# Side-chain edits in a minibinder against an actinomycete toxin

An arginine, the second-to-last residue of its chain, stood out beside a patch of leucines and isoleucines on the target, a toxin from Actinomycetes. A 94-residue minibinder faced this site with its helices 2 and 4. All structures and binding effects described here were computed, not measured.

Target sequence: MYYSPCSTKLTARSTVTVRIHPRVAAKHPEISDDDVRSVFMSALRSRARDTDPVQWVGVGIDGNGRILEFIAVETSDGDWLVFHAMPATKKVLQEIGLRR

Starting binder: MSKEELKKLYAEGAKSDNVQEILRAALTLVNEVRMNGVNKDFLKGAEDLLKALKKAAKAHEKKFKKTGKDEDEIIVIALKALIEIFKEIIKAMD

Each design was made from the template, meaning the best binder up to that point. Edited residues always belong to the binder.

## Asn31 to Ala and Arg34 to Asn

On helix 2, Asn31 grazed target Ser42, while Arg34 hydrogen-bonded to target Ser7 and the Met41 backbone, near the like-charged Arg13. The binder bearing both edits was predicted to perform like the template, which was retained. Both new residues made only faint contact, and binder Glu88 gained a hydrogen bond to target Tyr3, perhaps offsetting the lost bonds.

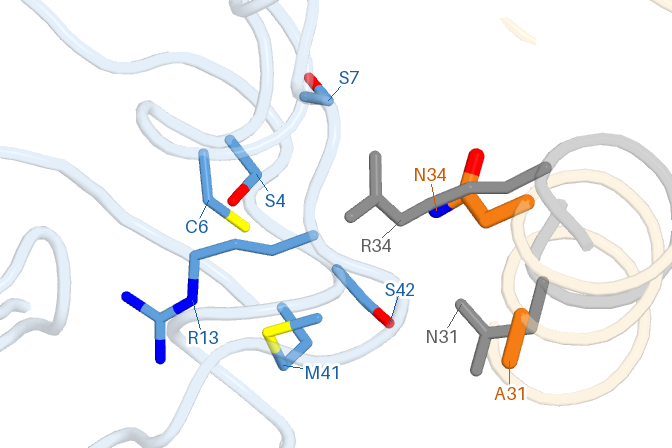
Asn31 to Ala and Arg34 to Asn, with old side chains gray, new ones orange, and target residues including Ser7, Arg13, Met41 and Ser42 blue. Each close-up shows one of several predicted models, with close polar atoms joined by dashes; some don't hold up in repeat predictions, and the text doesn't count them.

## Ile77 to Met

Ile77, on helix 4, nestled against target Leu93, Leu98 and Arg99. In predicted binding, the Met77 variant underperformed the template and was dropped. Methionine reached only Leu93, suggesting that its flexible chain filled this hollow less well than branched isoleucine.

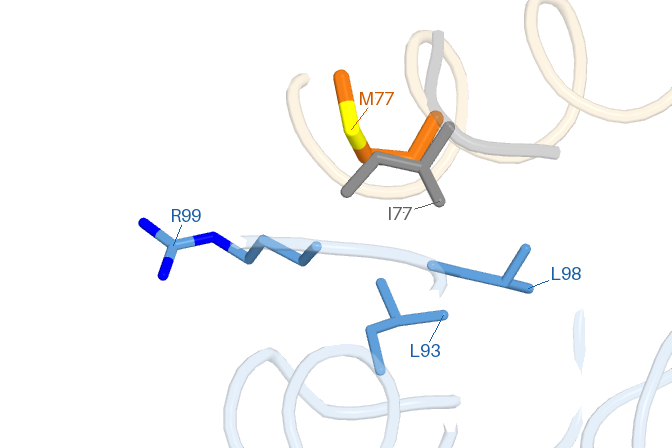
Ile77 to Met beside target Leu93, Leu98 and Arg99.

## Arg34 to Gly and Glu73 to Arg

Arg34 bonded to target Ser7 and Met41, and Glu73 on helix 4 formed a salt bridge with target Arg99. The edits probably left the binder binding far less tightly, by prediction, and were discarded. The complex could not be modelled reliably. Charge repulsion from Arg99 or a helix loosened by glycine could have contributed.

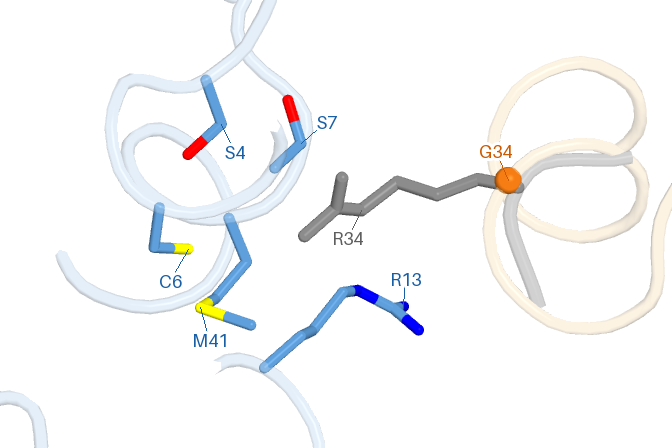
Arg34 to Gly, laid onto the earlier design's pose, near target Ser7, Arg13 and Met41.

## Glu73 to Asn

This edit removed the charge that paired with target Arg99. Computationally, the binder carrying it bound very unfavorably compared with the template, so Glu73 stayed. The shorter, neutral asparagine only brushed Arg99, and some helix 2 contacts also disappeared. The salt bridge appeared to anchor the interface.

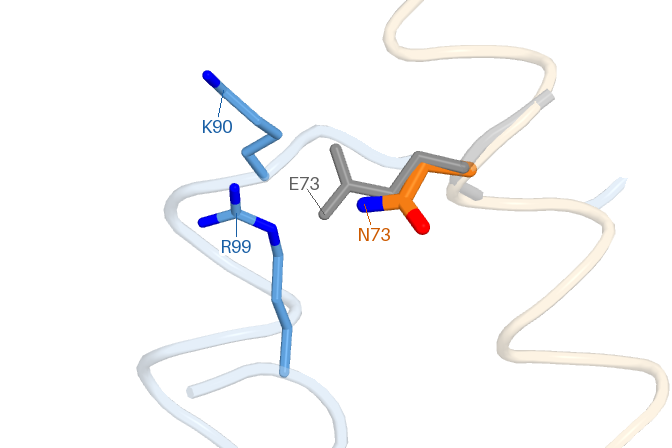
Glu73 to Asn with target Lys90 and Arg99.

## Ile77 to Lys

Ile77 offered a nonpolar surface to target Leu93, Leu98 and Arg99. Against the template, lysine likely lost on predicted binding and was not kept. It still touched Leu93 and Arg99 but, like methionine, missed Leu98. A positive charge near Arg99 may have added to the cost.

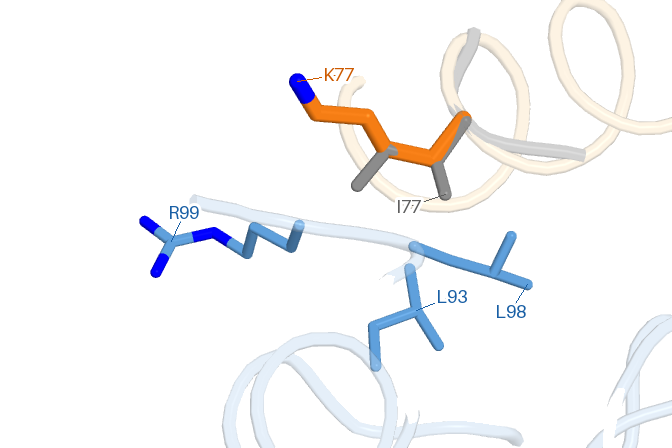
Ile77 to Lys among target Leu93, Leu98 and Arg99.

## Arg34 to Gln

Arg34 reached target Ser7 and Met41 while lying close to Arg13. The Gln34 mutant was expected to bind much as the template did, and the template stood. Glutamine only skimmed target Tyr3, Leu10, Met41 and Ser42. Relief from Arg13's repulsion may have balanced the lost hydrogen bonds.

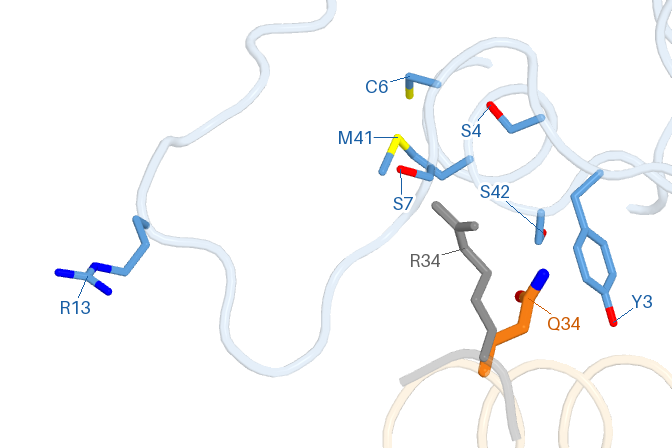
Arg34 to Gln near target Tyr3, Ser7, Arg13, Met41 and Ser42.

## Ile74 to Met and Ile85 to Leu

On helix 4, Ile74 lay against target Ile67, Ala88, Thr89 and Leu93, and Ile85 against target Tyr3 and Leu44. The binder bearing both edits underperformed the template in the prediction and was set aside. Met74 kept only Ile67 and Leu93, while Leu85 merely grazed target Ala43. Both remained hydrophobic, so shape probably mattered, though neither edit could be blamed alone.

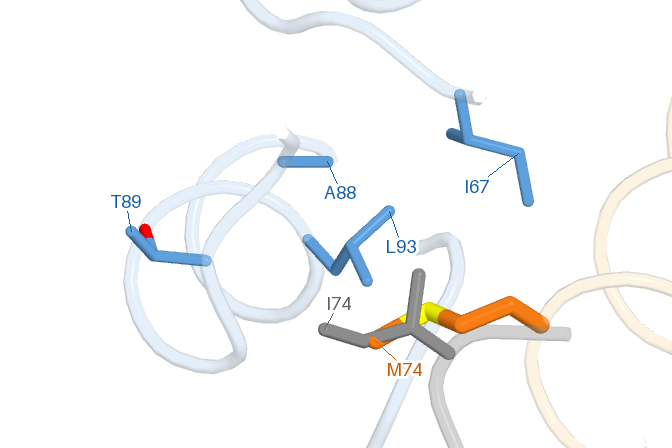
Ile74 to Met with target Ile67, Ala88, Thr89 and Leu93.

## Asn31 to Ala

Asn31 had only glancing contact with target Ser42. The Ala31 variant's predicted binding surpassed the template's, and it became the new template. Alanine itself touched little, but binder Val30 settled against target Ser42, binder Met35 met target Met41, and binder Arg34 switched its backbone partner from target Met41 to Ala43. A small, helix-favoring residue may have let its neighbors seat better. The earlier pairing with Asn34 had apparently masked this benefit.

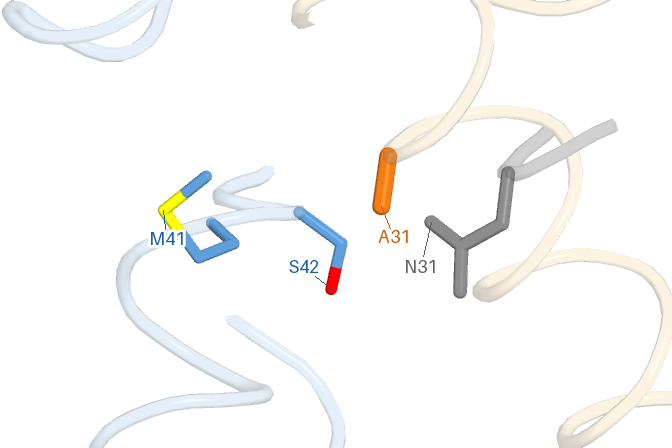
Asn31 to Ala opposite target Met41 and Ser42.

## Leu27 to Val and Ala78 to Gln

Leu27 on helix 2 contacted target Ser42 and Ile61, and Ala78 on helix 4 contacted target Ile61 and Ile67. Against the template, the pair likely lost heavily on computed binding and was rejected. No dependable bound arrangement emerged. Glutamine may have crowded a tight nonpolar spot, but valine, a poorer helix former, could also have contributed.

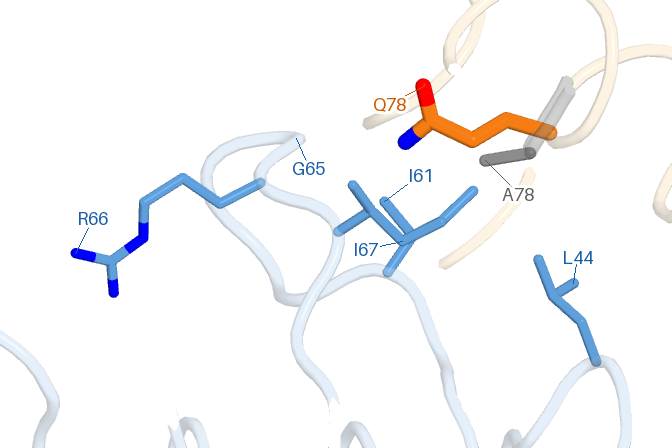
Ala78 to Gln near target Leu44, Ile61 and Ile67.

## Leu27 to Asn

Leu27 spanned the target's polar Ser42 and nonpolar Ile61. The Asn27 mutant was expected to bind more avidly than the template and replaced it. Asparagine hydrogen-bonded to Ser42 and the Ile61 backbone while still resting on Ile61. Binder Leu23 gained contact with target Ile67, and binder Arg24 with target Gly63 and Asn64. The gain could have reflected the new bonds or the removal of leucine's bulk.

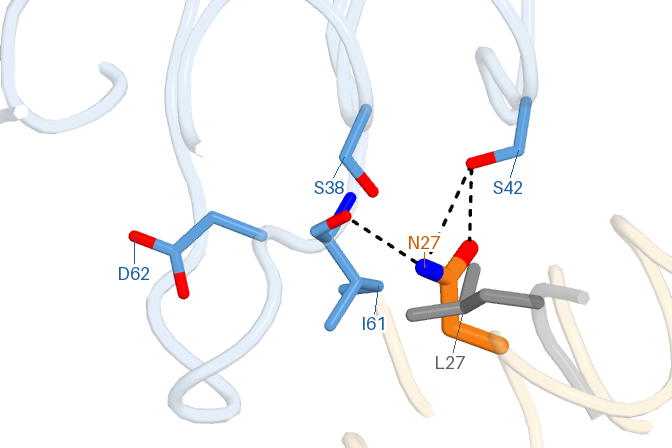
Leu27 to Asn beside target Ser38, Ser42, Ile61 and Asp62.

## Asn27 to Gly and Asp94 to Asn

Asn27 bonded to target Ser42 and Ile61, whereas Asp94, the binder's last residue, had no stable target contact. By prediction, the edits probably left the binder binding more tightly, and both were carried forward. Gly27 hardly met the target and Asn94 stayed free, but binder Leu23, Val30 and Ala31 gained contacts with target Gly65, Ser42 and Met41, respectively. Small size at position 27 may have mattered more than hydrogen bonding, although the terminal charge change was never tested separately.

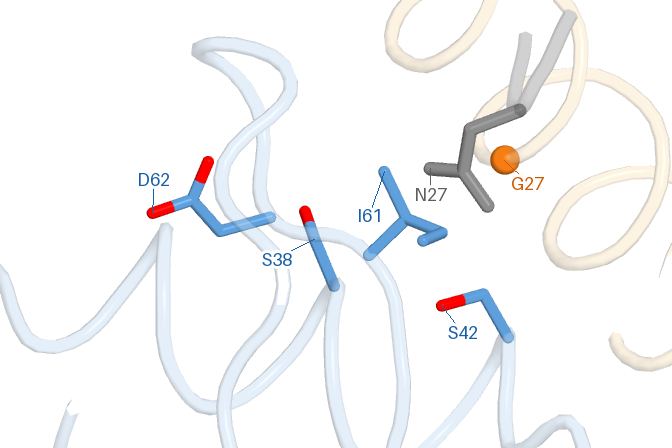
Asn27 to Gly beside target Ser38, Ser42, Ile61 and Asp62.

## Met35 to Phe and Leu82 to Pro

Met35 on helix 2 leaned on target Met41, and Leu82 on helix 4 bridged target Leu44 and Ile61. Computationally, this binder bound unfavorably compared with the template and was dropped. Phe35 touched target Cys6 and Met41, while Pro82 kept only Leu44. Proline lacks a backbone amide hydrogen and may have distorted the helix.

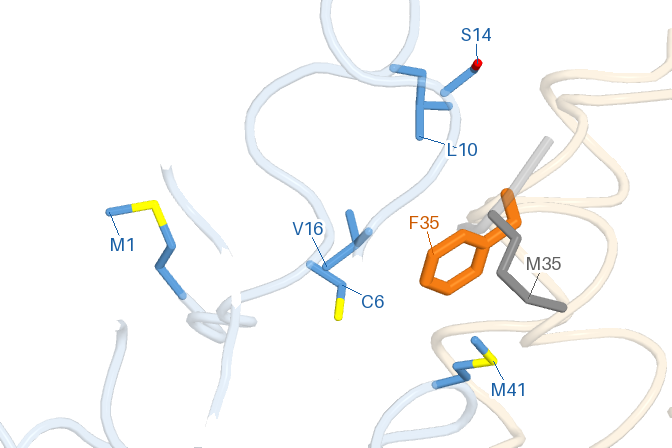
Met35 to Phe near target Cys6, Leu10 and Met41.

## Met35 to Phe

Here Met35, the partner of target Met41, was edited alone. The binder bearing Phe35 was predicted to perform like the template, so methionine stayed. The ring preserved the Met41 contact, and the tie pointed to Pro82 as the cause of the preceding loss.

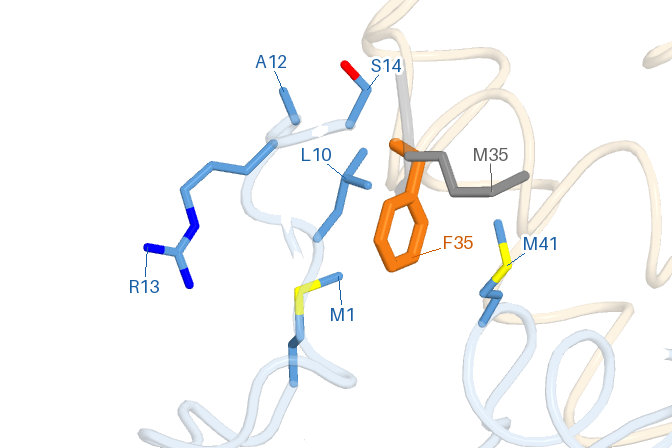
Met35 to Phe near target Leu10, Arg13 and Met41.

## Ala92 to Phe

Ala92, near the end of helix 4, lightly touched target Leu10. The Phe92 variant's modelled binding paralleled the template's, and the edit was not adopted. The ring reached target Thr11, a loop contact perhaps too peripheral to matter.

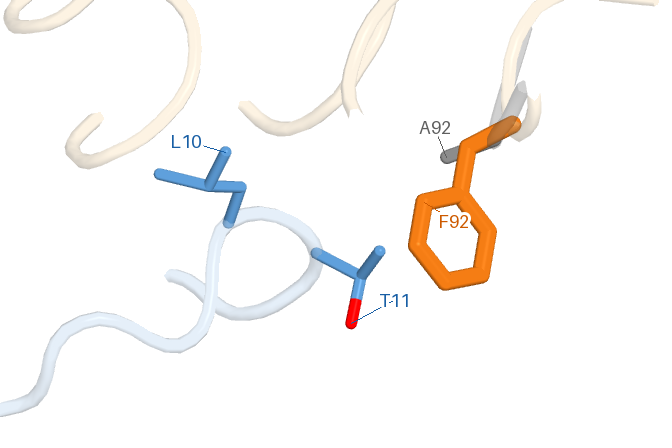
Ala92 to Phe with target Leu10 and Thr11.

## Gln20 to Arg

Gln20, early in helix 2, skirted target Asn64, Gly65 and Arg66. Arginine probably left the binder binding about as tightly in the model, and the template was unchanged. It hydrogen-bonded to the Gly65 backbone, but competition from water may have made that bond worth little.

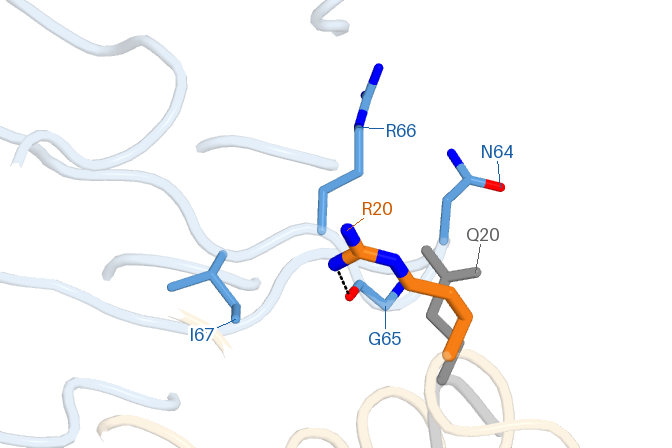
Gln20 to Arg alongside target Asn64, Gly65, Arg66 and Ile67.

## Ile85 to Val

Ile85 rested on target Leu44. Computationally, the binder carrying valine bound comparably to the template, which was kept. The shorter side chain scarcely reached Leu44, possibly at little cost because binder Ala81 and Leu82 also covered that residue.

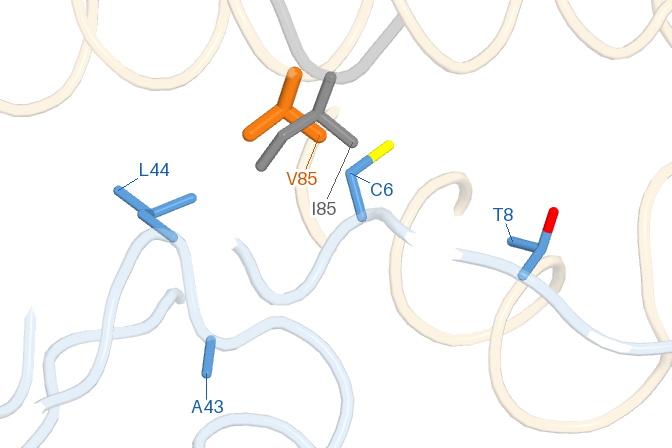
Ile85 to Val near target Ala43 and Leu44.

## The resulting binder

The best design overall carried Leu27 to Gly, Asn31 to Ala and Asp94 to Asn. It was predicted to bind far better than the start, with a confidently modelled interface.

Final sequence: MSKEELKKLYAEGAKSDNVQEILRAAGTLVAEVRMNGVNKDFLKGAEDLLKALKKAAKAHEKKFKKTGKDEDEIIVIALKALIEIFKEIIKAMN

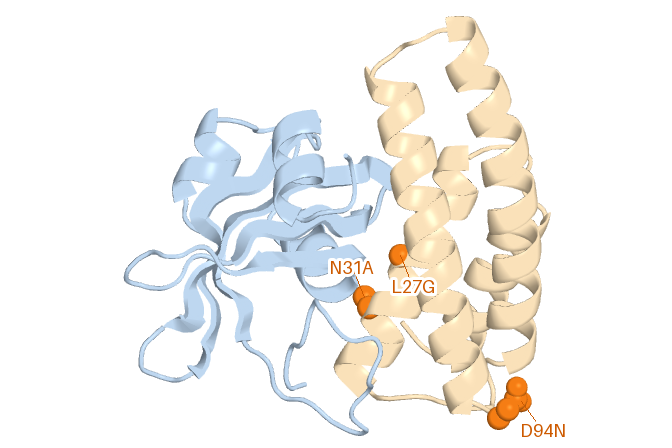
The whole final complex, with the target pale blue, the binder pale orange, and side chains that differ from the start as orange spheres.

## What the target wanted from a binder

On binder helix 4, the predictions favored acidic Glu73 opposite target Arg99 and branched, nonpolar Ile77 against target Leu93 and Leu98. Binder Leu23, Ile74, Ile75, Ala78, Ala81 and Leu82 covered the hydrophobic patch around target Leu44, Ile61 and Ile67. Binder Asp70 paired with target Lys90, and binder Arg24 bonded to the target's Gly63 backbone, though neither was tested.

On helix 2, the predictions favored small residues facing target Met41, Ser42 and Ile61: alanine at 31 and, less certainly, glycine at 27. Binder positions 20, 35, 85 and 92 tolerated the single edits tried, and 34 accepted glutamine. The predictions argued against removing the charge at 73, placing long flexible chains at 77, or putting proline at 82. Valine at 27, glycine at 34, methionine at 74, glutamine at 78 and leucine at 85 remained suspect, each having appeared only in an unfavorable pair.